Engineer: The target is the molybdopterin synthase catalytic subunit from Rhodobacterales: MSAPATGLRVVVQEAPFDFGAECAAFAEGRTDMGAVVTFAGMVRDDTGTLDAMEIEHYPGMTERALEGIAAEAQARWSLGEVLVIHRYGRMAPGERIMMVATAAPTAATPSRRPNT
The starting binder is an antibody Fv: VH: DVQLQESGPSLVKPSQTLSLTCSVTGDSITNSFWSWIRKFPGNRLEYMGYVYLYGITFYNPSLKSRISITRDTSKNQYYLDLNSVTTEDTATYYCANLPKGYWGQGTLVTVSA VL: DIVLTQSPATLSVTPGNSVSLSCRASQSVEEYLHWYQQKSHESPRLLIKYASTLESGIPSRFRGRGRGTRFRLSINSVETEDFGMYFCQQNESQHVTFGGGTKLEIK

This is the structural model for those sequences.
């Protein structure tokens, strides 16, 4: 596997992660970032009958799949930092499955485009 | 036990879209990789792509914009669409869950005028 | 693309003898290399996962080894049910690839 792109971090783990701590640490010290967006996914049980969700880990490919999506987003949206943490294994309703954190420079938006 | 079964037409005309369904029983498709793989005459296997968590997909670059893999978790099915087929797309098509090594029995699709 | 090259293409053997099949990757796949058997008119059957782990229900006469770019599948004392095609497969990349196969046939 090639090294990930600069500012791209993908973590695949069985253990829970601390969403608040990860969000607080994300892009810390980056003075060139003007916007941060964070997102967390949760196990839902709309019917009250779900005991657990089982998410399969396929070592090798799981990491590549998540890295590929994160890198594509980073390139497409010019993100300076991307963090993805994704769990696998058995999780109960209300547990966090994954999180994404992204940071982008504050665009000094030109009022007109340079094309045409 | 987990079973995968391909269904769809066995004959498709050139330039049309080949559409297949994989029906999965005994396991949910929501939380793993679900793949399409084909075997050409002469026993060469080609990985076509997968659908994964959240509908994330990967497609073999050689199939580029011709392929689409989608899923319907409420029916526990996932699908292959291959556009603009030619006789070179004649193959046995398998659905598979590679992490657990489960494969469907395969369906032969012939592309012929 | 990660190319998997299997050799020999065909291997003829008398039952009771032992054989070794080769799979070579064009770049390192670490241990993310798996072995399948496919008999005529059947779906592929997973034998060995992650280079050396025997899949549940597979006879112990099958053994895999290797890491990186060079992998081998050994069958000790080939039995008549072992004849068929053998493929290696890697998932170090999301572009999964398969080897061209080795046909194991009766001598």
């Amino acid at each position: 596997m090639s090294a990930p792109a600069t500012g791209l971090r993908v973590v695949v783990q069985e253990a829970p992660f601390d969403f608040g701590a990860e969000c607080a640490a994300f892009a810390e010290g980056r003075t060139d970032m003007g916007a941060v967006v964070t997102f967390a996914g949760m196990v839902r049980d709309d019917t009250g009958t779900l005991d657990a969700m089982e998410i399969e880990h396929y070592p090798g490919m799981t990491e590549r799949a998540l890295e590929g999506i994160a890198a594509e987003a980073q390139a497409r949206w010019s993100l300076g930092e991307v963090l993805v943490i994704h769990r696998y294994g058995r999780m109960a309703p209300g547990e966090r499955i994954m999180m994404v954190a992204t940071a982008a420079p504050t665009a000094a938006t030109p009022s007109r485009r340079p094309n045409t | 036990d987990v079973q995968l079964q391909e269904s769809g037409p066995s004959l498709v005309k050139p330039s049309q879209t080949l559409s297949l369904t994989c029906s999965v029983t005994g396991d949910s498709i929501t939380n793993s990789f679900w793949s399409w793989i084909r075997k050409f005459p002469g026993n060469r296997l080609e990985y076509m792509g997968y659908v994964y968590l959240y509908g994330i997909t990967f497609y073999n670059p050689s199939l580029k914009s011709r392929i689409s893999i989608t899923r319907d978790t409420s029916k526990n099915q996932y699908y292959l669409d291959l556009n603009s087929v030619t006789t070179e797309d004649t193959a046995t098509y398998y659905c598979a869950n590679l992490p657990k090594g489960y494969w469907g029995q395969g369906t032969l699709v012939t592309v012929s005028a | 693309d990660i190319v998997l090259t299997q050799s020999p293409a065909t291997l003829s053997v008398t039952p009771g003898n032992s054989v070794s099949l080769s799979c070579r990757a064009s770049q390192s796949v670490e241990e993310y290399l798996h072995w399948y058997q496919q008999k005529s008119h059947e779906s592929p059957r997973l034998l060995i996962k992650y280079a050396s782990t025997l899949e549940s229900g597979i006879p112990s006469r099958f053994r895999g080894r290797g890491r990186g770019t060079r992998f081998r599948l050994s069958i000790n004392s080939v039995e008549t049910e072992d004849f068929g095609m053998y493929f290696c497969q890697q998932n170090e990349s999301q572009h999964v690839t398969f080897g061209g196969g080795t046909k194991l046939e009766i001598k």
Where does it sit?

Analyst: Across the target's Met53 to Gly60 loop, helical residues Met61, Thr62, Arg64, Ala65 and Ile69, and strand residues His86, Ile97 and Met98. Binder residues carry HC or LC, for heavy or light chain, numbered sequentially along each; unlabelled residues are the target's. All structures and outcomes here are computed predictions, not measurements. Each mutant is compared with the incumbent, the best design so far.

Engineer: What does HC p.Leu53Tyr + HC p.Lys100Leu + LC p.Tyr32Arg do?

Analyst: Predicted binding is reduced. HC Tyr53 in CDR-H2 gains contact with Ile55, His86 and Ile97. But HC Leu100 in CDR-H3 cannot keep the lysine's salt bridge to Glu56, and LC Arg32 in CDR-L1 loses Pro59 while bringing positive charge near Arg64. The electrostatics look poorer, though no swap can be blamed individually.

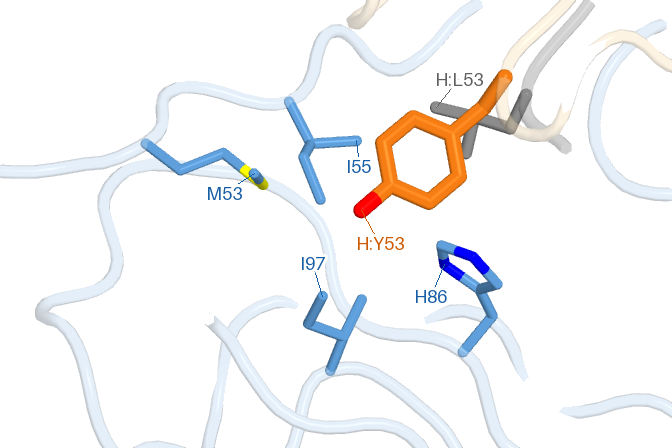
HC p.Leu53Tyr beside target Ile55, His86 and Ile97, with the old side chain gray, the new orange and target residues blue. Each close-up shows one of several predicted models, with close polar atoms joined by dashes; only those that persist from model to model count as bonds in the text.

Engineer: How about HC p.Tyr52Met, in CDR-H2?

Analyst: It leaves predicted binding unchanged. The tyrosine rests against Ala65, which the flexible methionine only grazes, and the hydrogen bond from LC Gln89 to Tyr58 disappears. Neither contact seems essential.

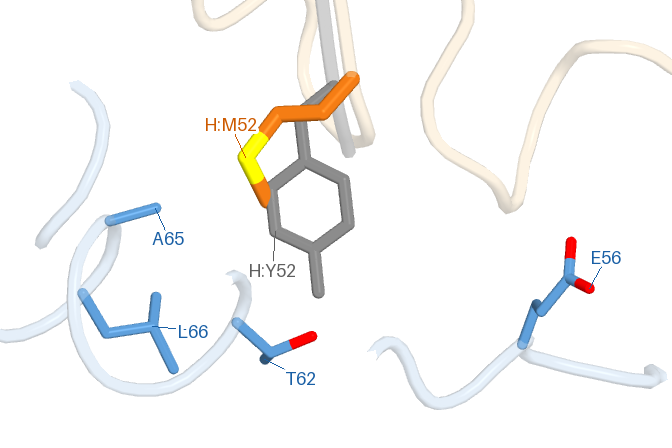
HC p.Tyr52Met with target Glu56, Thr62, Ala65 and Leu66.

Engineer: And HC p.Tyr50Val + HC p.Tyr52His + LC p.Tyr32Asn?

Analyst: Predicted binding holds level. The smaller HC Val50 loses Met61, HC His52 hardly reaches Ala65, and LC Asn32 lets go of Pro59 and Gly60. HC Phe33 trades Thr62 and Ala65 for Glu56. The contacts don't explain why so much loss is tolerated.

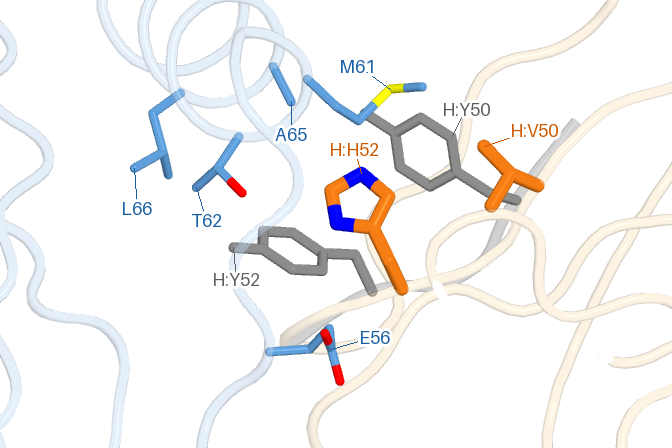
HC p.Tyr52His + HC p.Tyr50Val with target Glu56, Met61, Thr62, Ala65 and Leu66.

Engineer: What happens with HC p.Asn31Val, in CDR-H1?

Analyst: There is no real change in predicted binding. Valine cannot make the asparagine's side-chain hydrogen bond to the Glu54 backbone, but it keeps contact with Met53 and Ile55 and the main-chain hydrogen bond with Glu56. The amide appears dispensable.

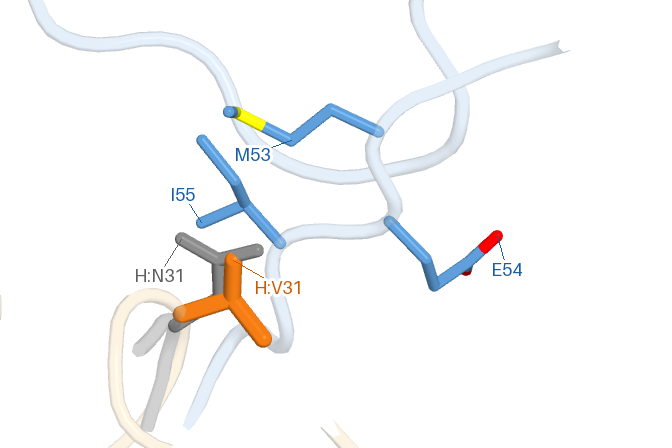
HC p.Asn31Val with target Met53, Glu54 and Ile55.

Engineer: What about LC p.Tyr32Arg alone?

Analyst: Predicted binding is unchanged. Arginine again keeps Gly60, loses Pro59 and approaches the like-charged Arg64. So the earlier mutant's decline probably involves its HC swaps, either on their own or combined with this one.

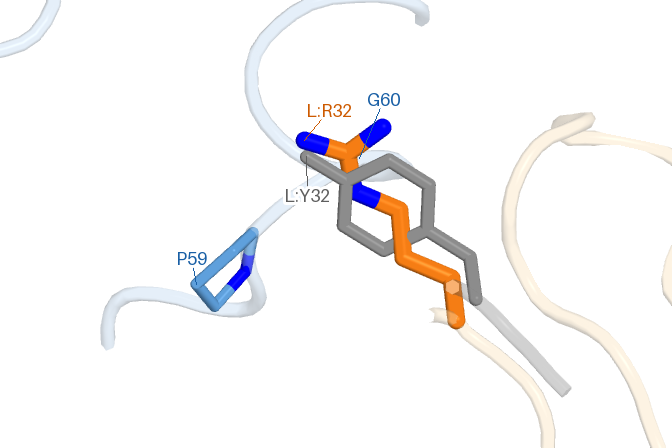
LC p.Tyr32Arg with target Pro59 and Gly60.

Engineer: How does HC p.Tyr54Phe + HC p.Leu98Ala + LC p.Tyr50His fare?

Analyst: About the same in predicted binding, although the pose shifts. Lacking a hydroxyl, HC Phe54 in CDR-H2 leaves His86 for Gly41 and the hydrophobic Ile97 and Met98, while HC Tyr52 takes over the hydrogen bond to His86. HC Ala98 and LC His50 both lose Tyr58, which HC Ser32 now hydrogen-bonds to. Gains and losses may cancel.

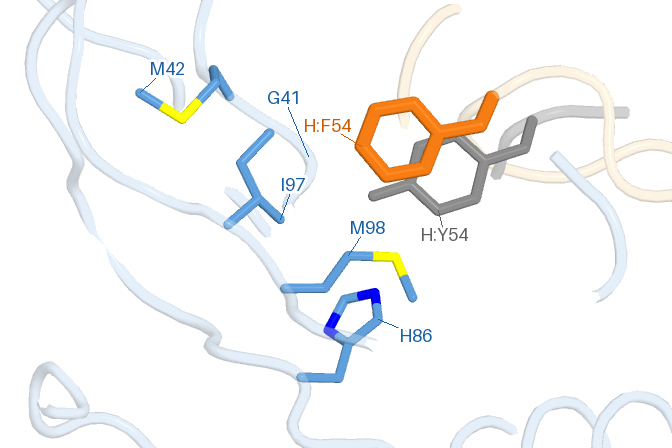
HC p.Tyr54Phe with target Gly41, Met42, His86, Ile97 and Met98.

Engineer: Take HC p.Asn31Phe + HC p.Pro99Ile + LC p.Glu92Asp.

Analyst: This reduces predicted binding. HC Phe31 keeps Met53 and Ile55 but loses the hydrogen bonds to Glu54 and Glu56. HC Ile99 in CDR-H3 stays on Tyr58 and exchanges Glu56 for Met61. LC Asp92 gains a salt bridge and backbone hydrogen bond to Arg64. A looser hold around Glu56 may outweigh that gain, but the swaps aren't separated.

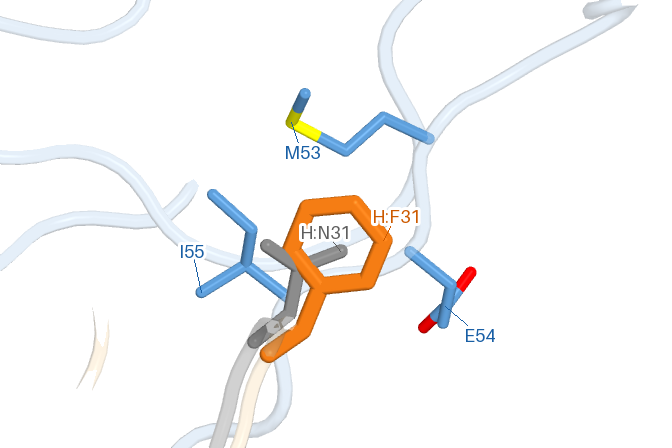
HC p.Asn31Phe with target Met53, Glu54 and Ile55.

Engineer: And LC p.Glu92Leu, in CDR-L3?

Analyst: Predicted binding stays where it is. The glutamate only skims Gly60 and Arg64, and leucine merely brushes Arg64, so the charge apparently contributes little in this pose.

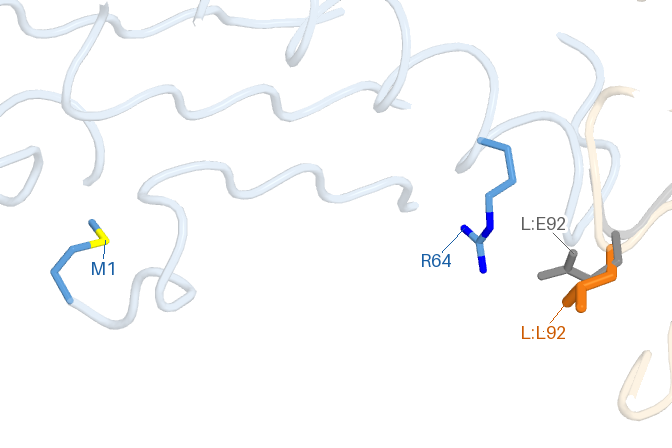
LC p.Glu92Leu with target Met1 and Arg64.

Engineer: What does HC p.Phe33Val do in CDR-H1?

Analyst: Predicted binding is unchanged. The ring spans Tyr58, Met61, Thr62 and Ala65, whereas valine reaches only Tyr58. Neighbours may compensate: HC Tyr52 picks up Thr62, and HC Asn97 hydrogen-bonds to Glu56.

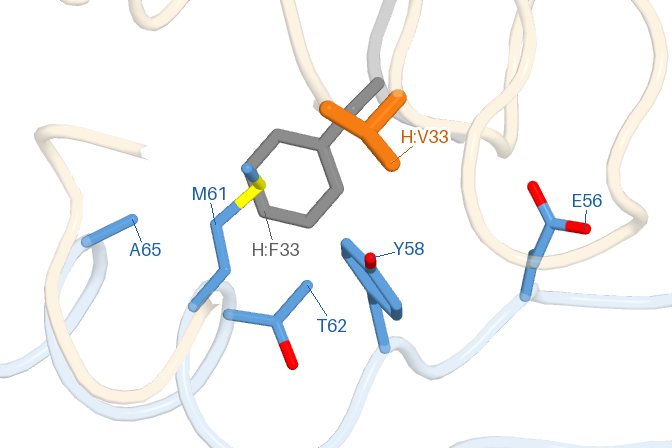
HC p.Phe33Val with target Glu56, Tyr58, Met61, Thr62 and Ala65.

Engineer: How about HC p.Ser32Asn + HC p.Tyr54Phe + LC p.Glu30Gln?

Analyst: The mutant matches the incumbent in predicted binding. HC Asn32 hydrogen-bonds to Glu56, but HC Asn31 loses its main-chain bond to that residue. HC Phe54 again moves onto Ile97 and Met98, handing His86 to HC Tyr52. LC position 30 makes no lasting contact either way.

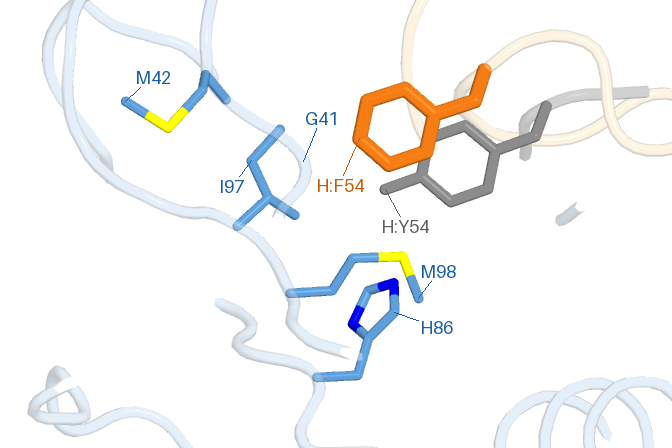
HC p.Tyr54Phe with target Gly41, Met42, His86, Ile97 and Met98.

Engineer: And HC p.Ser32Gly, in CDR-H1?

Analyst: Predicted binding is improved, and this becomes the incumbent. Glycine gives up most of the serine's contact with Glu56, while neighbouring HC Phe33 gains a backbone hydrogen bond to it. Removing the side chain plausibly lets the main chain settle closer. The HC Lys100 salt bridge to Glu56 is lost, so that pairing is evidently not required.

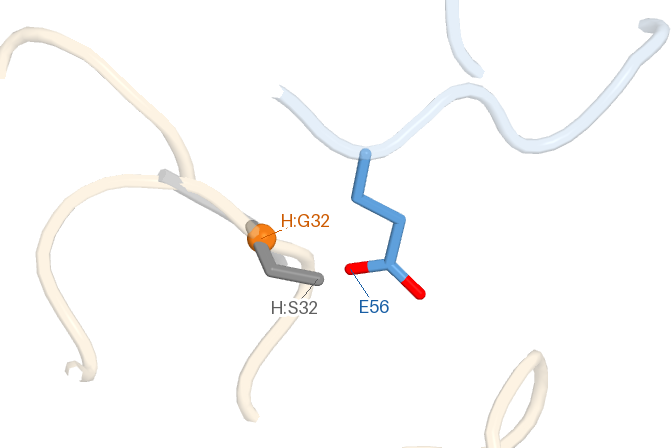
HC p.Ser32Gly with target Glu56.

Engineer: On that background, what about HC p.Gly32Ala + HC p.Pro99Val + LC p.Tyr50Trp?

Analyst: The mutant improves predicted binding, so all three swaps carry forward. HC Ala32 restores contact with Glu56 using just a methyl group. HC Val99 keeps the proline's partners, Glu56 and Tyr58, while LC Trp50 in CDR-L2 loses steady contact with Pro59. HC Tyr52 gains hydrogen bonds to Thr62 and the Glu56 backbone. That rearrangement may help, but no single swap can take the credit.

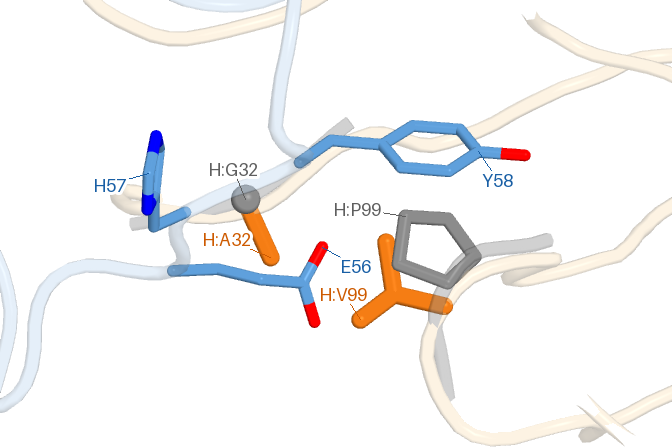
HC p.Pro99Val + HC p.Gly32Ala with target Glu56, His57 and Tyr58.

Engineer: What comes of HC p.Tyr50Phe + HC p.Ile56Val + LC p.Val96Lys?

Analyst: Predicted binding is sharply reduced, and no reliable complex emerges, so the new contacts are unknown. In the incumbent, HC Tyr50 and LC Val96 both lie against Met61, and HC Ile56 covers Ala65 and Ile69. Forcing a charged lysine against this hydrophobic helix face is a plausible cause, though the other swaps may contribute.

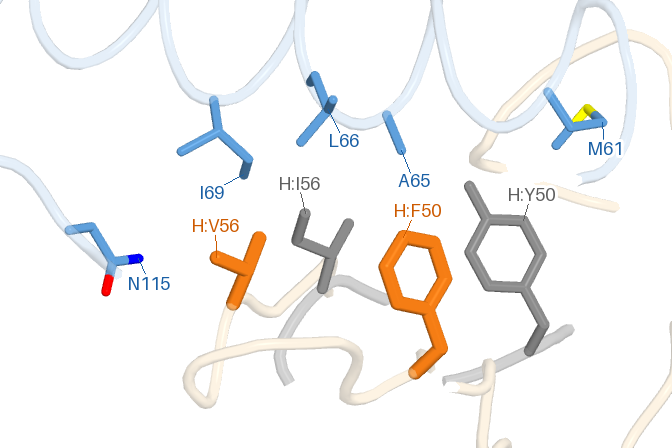
HC p.Ile56Val + HC p.Tyr50Phe with target Met61, Ala65, Leu66, Ile69 and Asn115.

Engineer: And HC p.Asn31Gly + HC p.Tyr54Phe + HC p.Val99Arg?

Analyst: Here predicted binding is improved, giving a new incumbent. HC Gly31 sheds Glu54 and Ile55 but keeps the main-chain bond with Glu56. HC Phe54 settles on Ile97 and Met98, and HC Tyr52 switches its hydrogen bonding to His86. The long HC Arg99 retains Glu56 and Tyr58, reaches Pro59 and hydrogen-bonds to the His57 backbone. That reach may matter, but it isn't isolated, and HC Phe54 has also appeared in mutants with no gain.

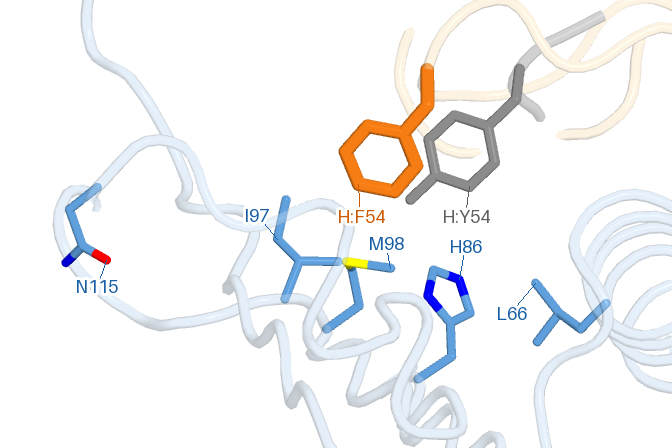
HC p.Tyr54Phe with target Leu66, His86, Ile97, Met98 and Asn115.

Engineer: What about LC p.Asn91Ser, in CDR-L3?

Analyst: No change shows in predicted binding. Serine stays against Tyr58, and a main-chain hydrogen bond with Met61 replaces the asparagine's bond to the Pro59 backbone. It looks like an even trade between small polar residues.

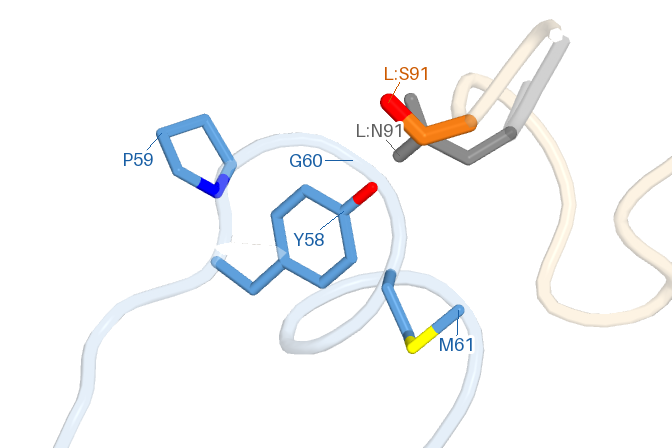
LC p.Asn91Ser with target Tyr58, Pro59, Gly60 and Met61.

Engineer: And LC p.Ser93Glu, in the same loop?

Analyst: Predicted binding is unchanged. The serine only grazes Met61; glutamate also brushes Arg64 but forms no salt bridge. An opposite charge merely nearby seems insufficient.

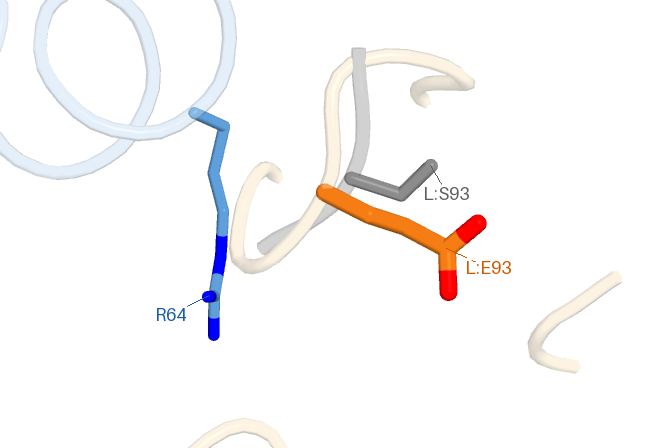
LC p.Ser93Glu with target Arg64.

Engineer: Which design comes out best?

Analyst: The one carrying HC p.Asn31Gly + HC p.Ser32Ala + HC p.Tyr54Phe + HC p.Pro99Arg + LC p.Tyr50Trp. Its predicted binding is greatly improved over the start, with a confidently modelled interface. Its sequence is: VH: DVQLQESGPSLVKPSQTLSLTCSVTGDSITGAFWSWIRKFPGNRLEYMGYVYLFGITFYNPSLKSRISITRDTSKNQYYLDLNSVTTEDTATYYCANLRKGYWGQGTLVTVSA VL: DIVLTQSPATLSVTPGNSVSLSCRASQSVEEYLHWYQQKSHESPRLLIKWASTLESGIPSRFRGRGRGTRFRLSINSVETEDFGMYFCQQNESQHVTFGGGTKLEIK

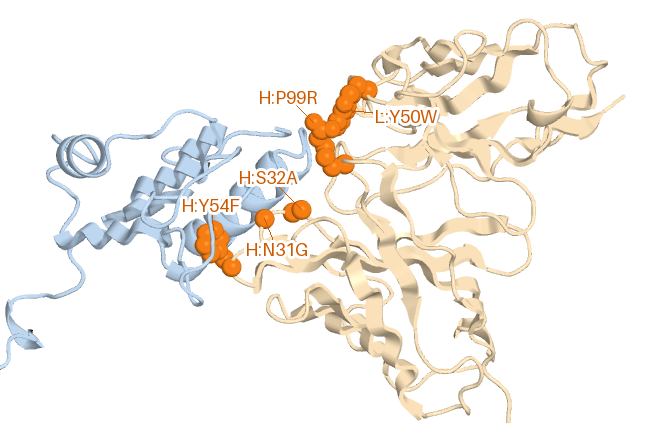
The whole final complex, target pale blue and binder pale orange, with side chains that differ from the start as orange spheres.

Engineer: So what does this target want from a binder?

Analyst: The predictions favor a close fit along the Glu56 to Pro59 stretch. Small residues at HC positions 31 and 32 accompany backbone hydrogen bonds to Glu56, with the clearest evidence at HC position 32. HC Arg99 reaches along that stretch, while HC Leu98 and LC Asn91 flank Tyr58, and LC Tyr32 and LC Trp50 meet Pro59 in this model.

The helix face suits nonpolar or aromatic side chains: HC Phe33 and HC Tyr50 at Met61, and HC Ile56 at Ile69, although those aromatics can shrink without predicted loss. On the strands, the best design places hydrophobic HC Leu53 and HC Phe54 against Ile97, with HC Tyr52 hydrogen-bonding to His86. LC Glu92 pairs with Arg64, but adding an acid nearby brings no predicted gain.

The predictions argue against a charge beside Met61, a bulky ring at HC position 31, and weakening several contacts around Glu56 at once, though each warning comes from combined swaps.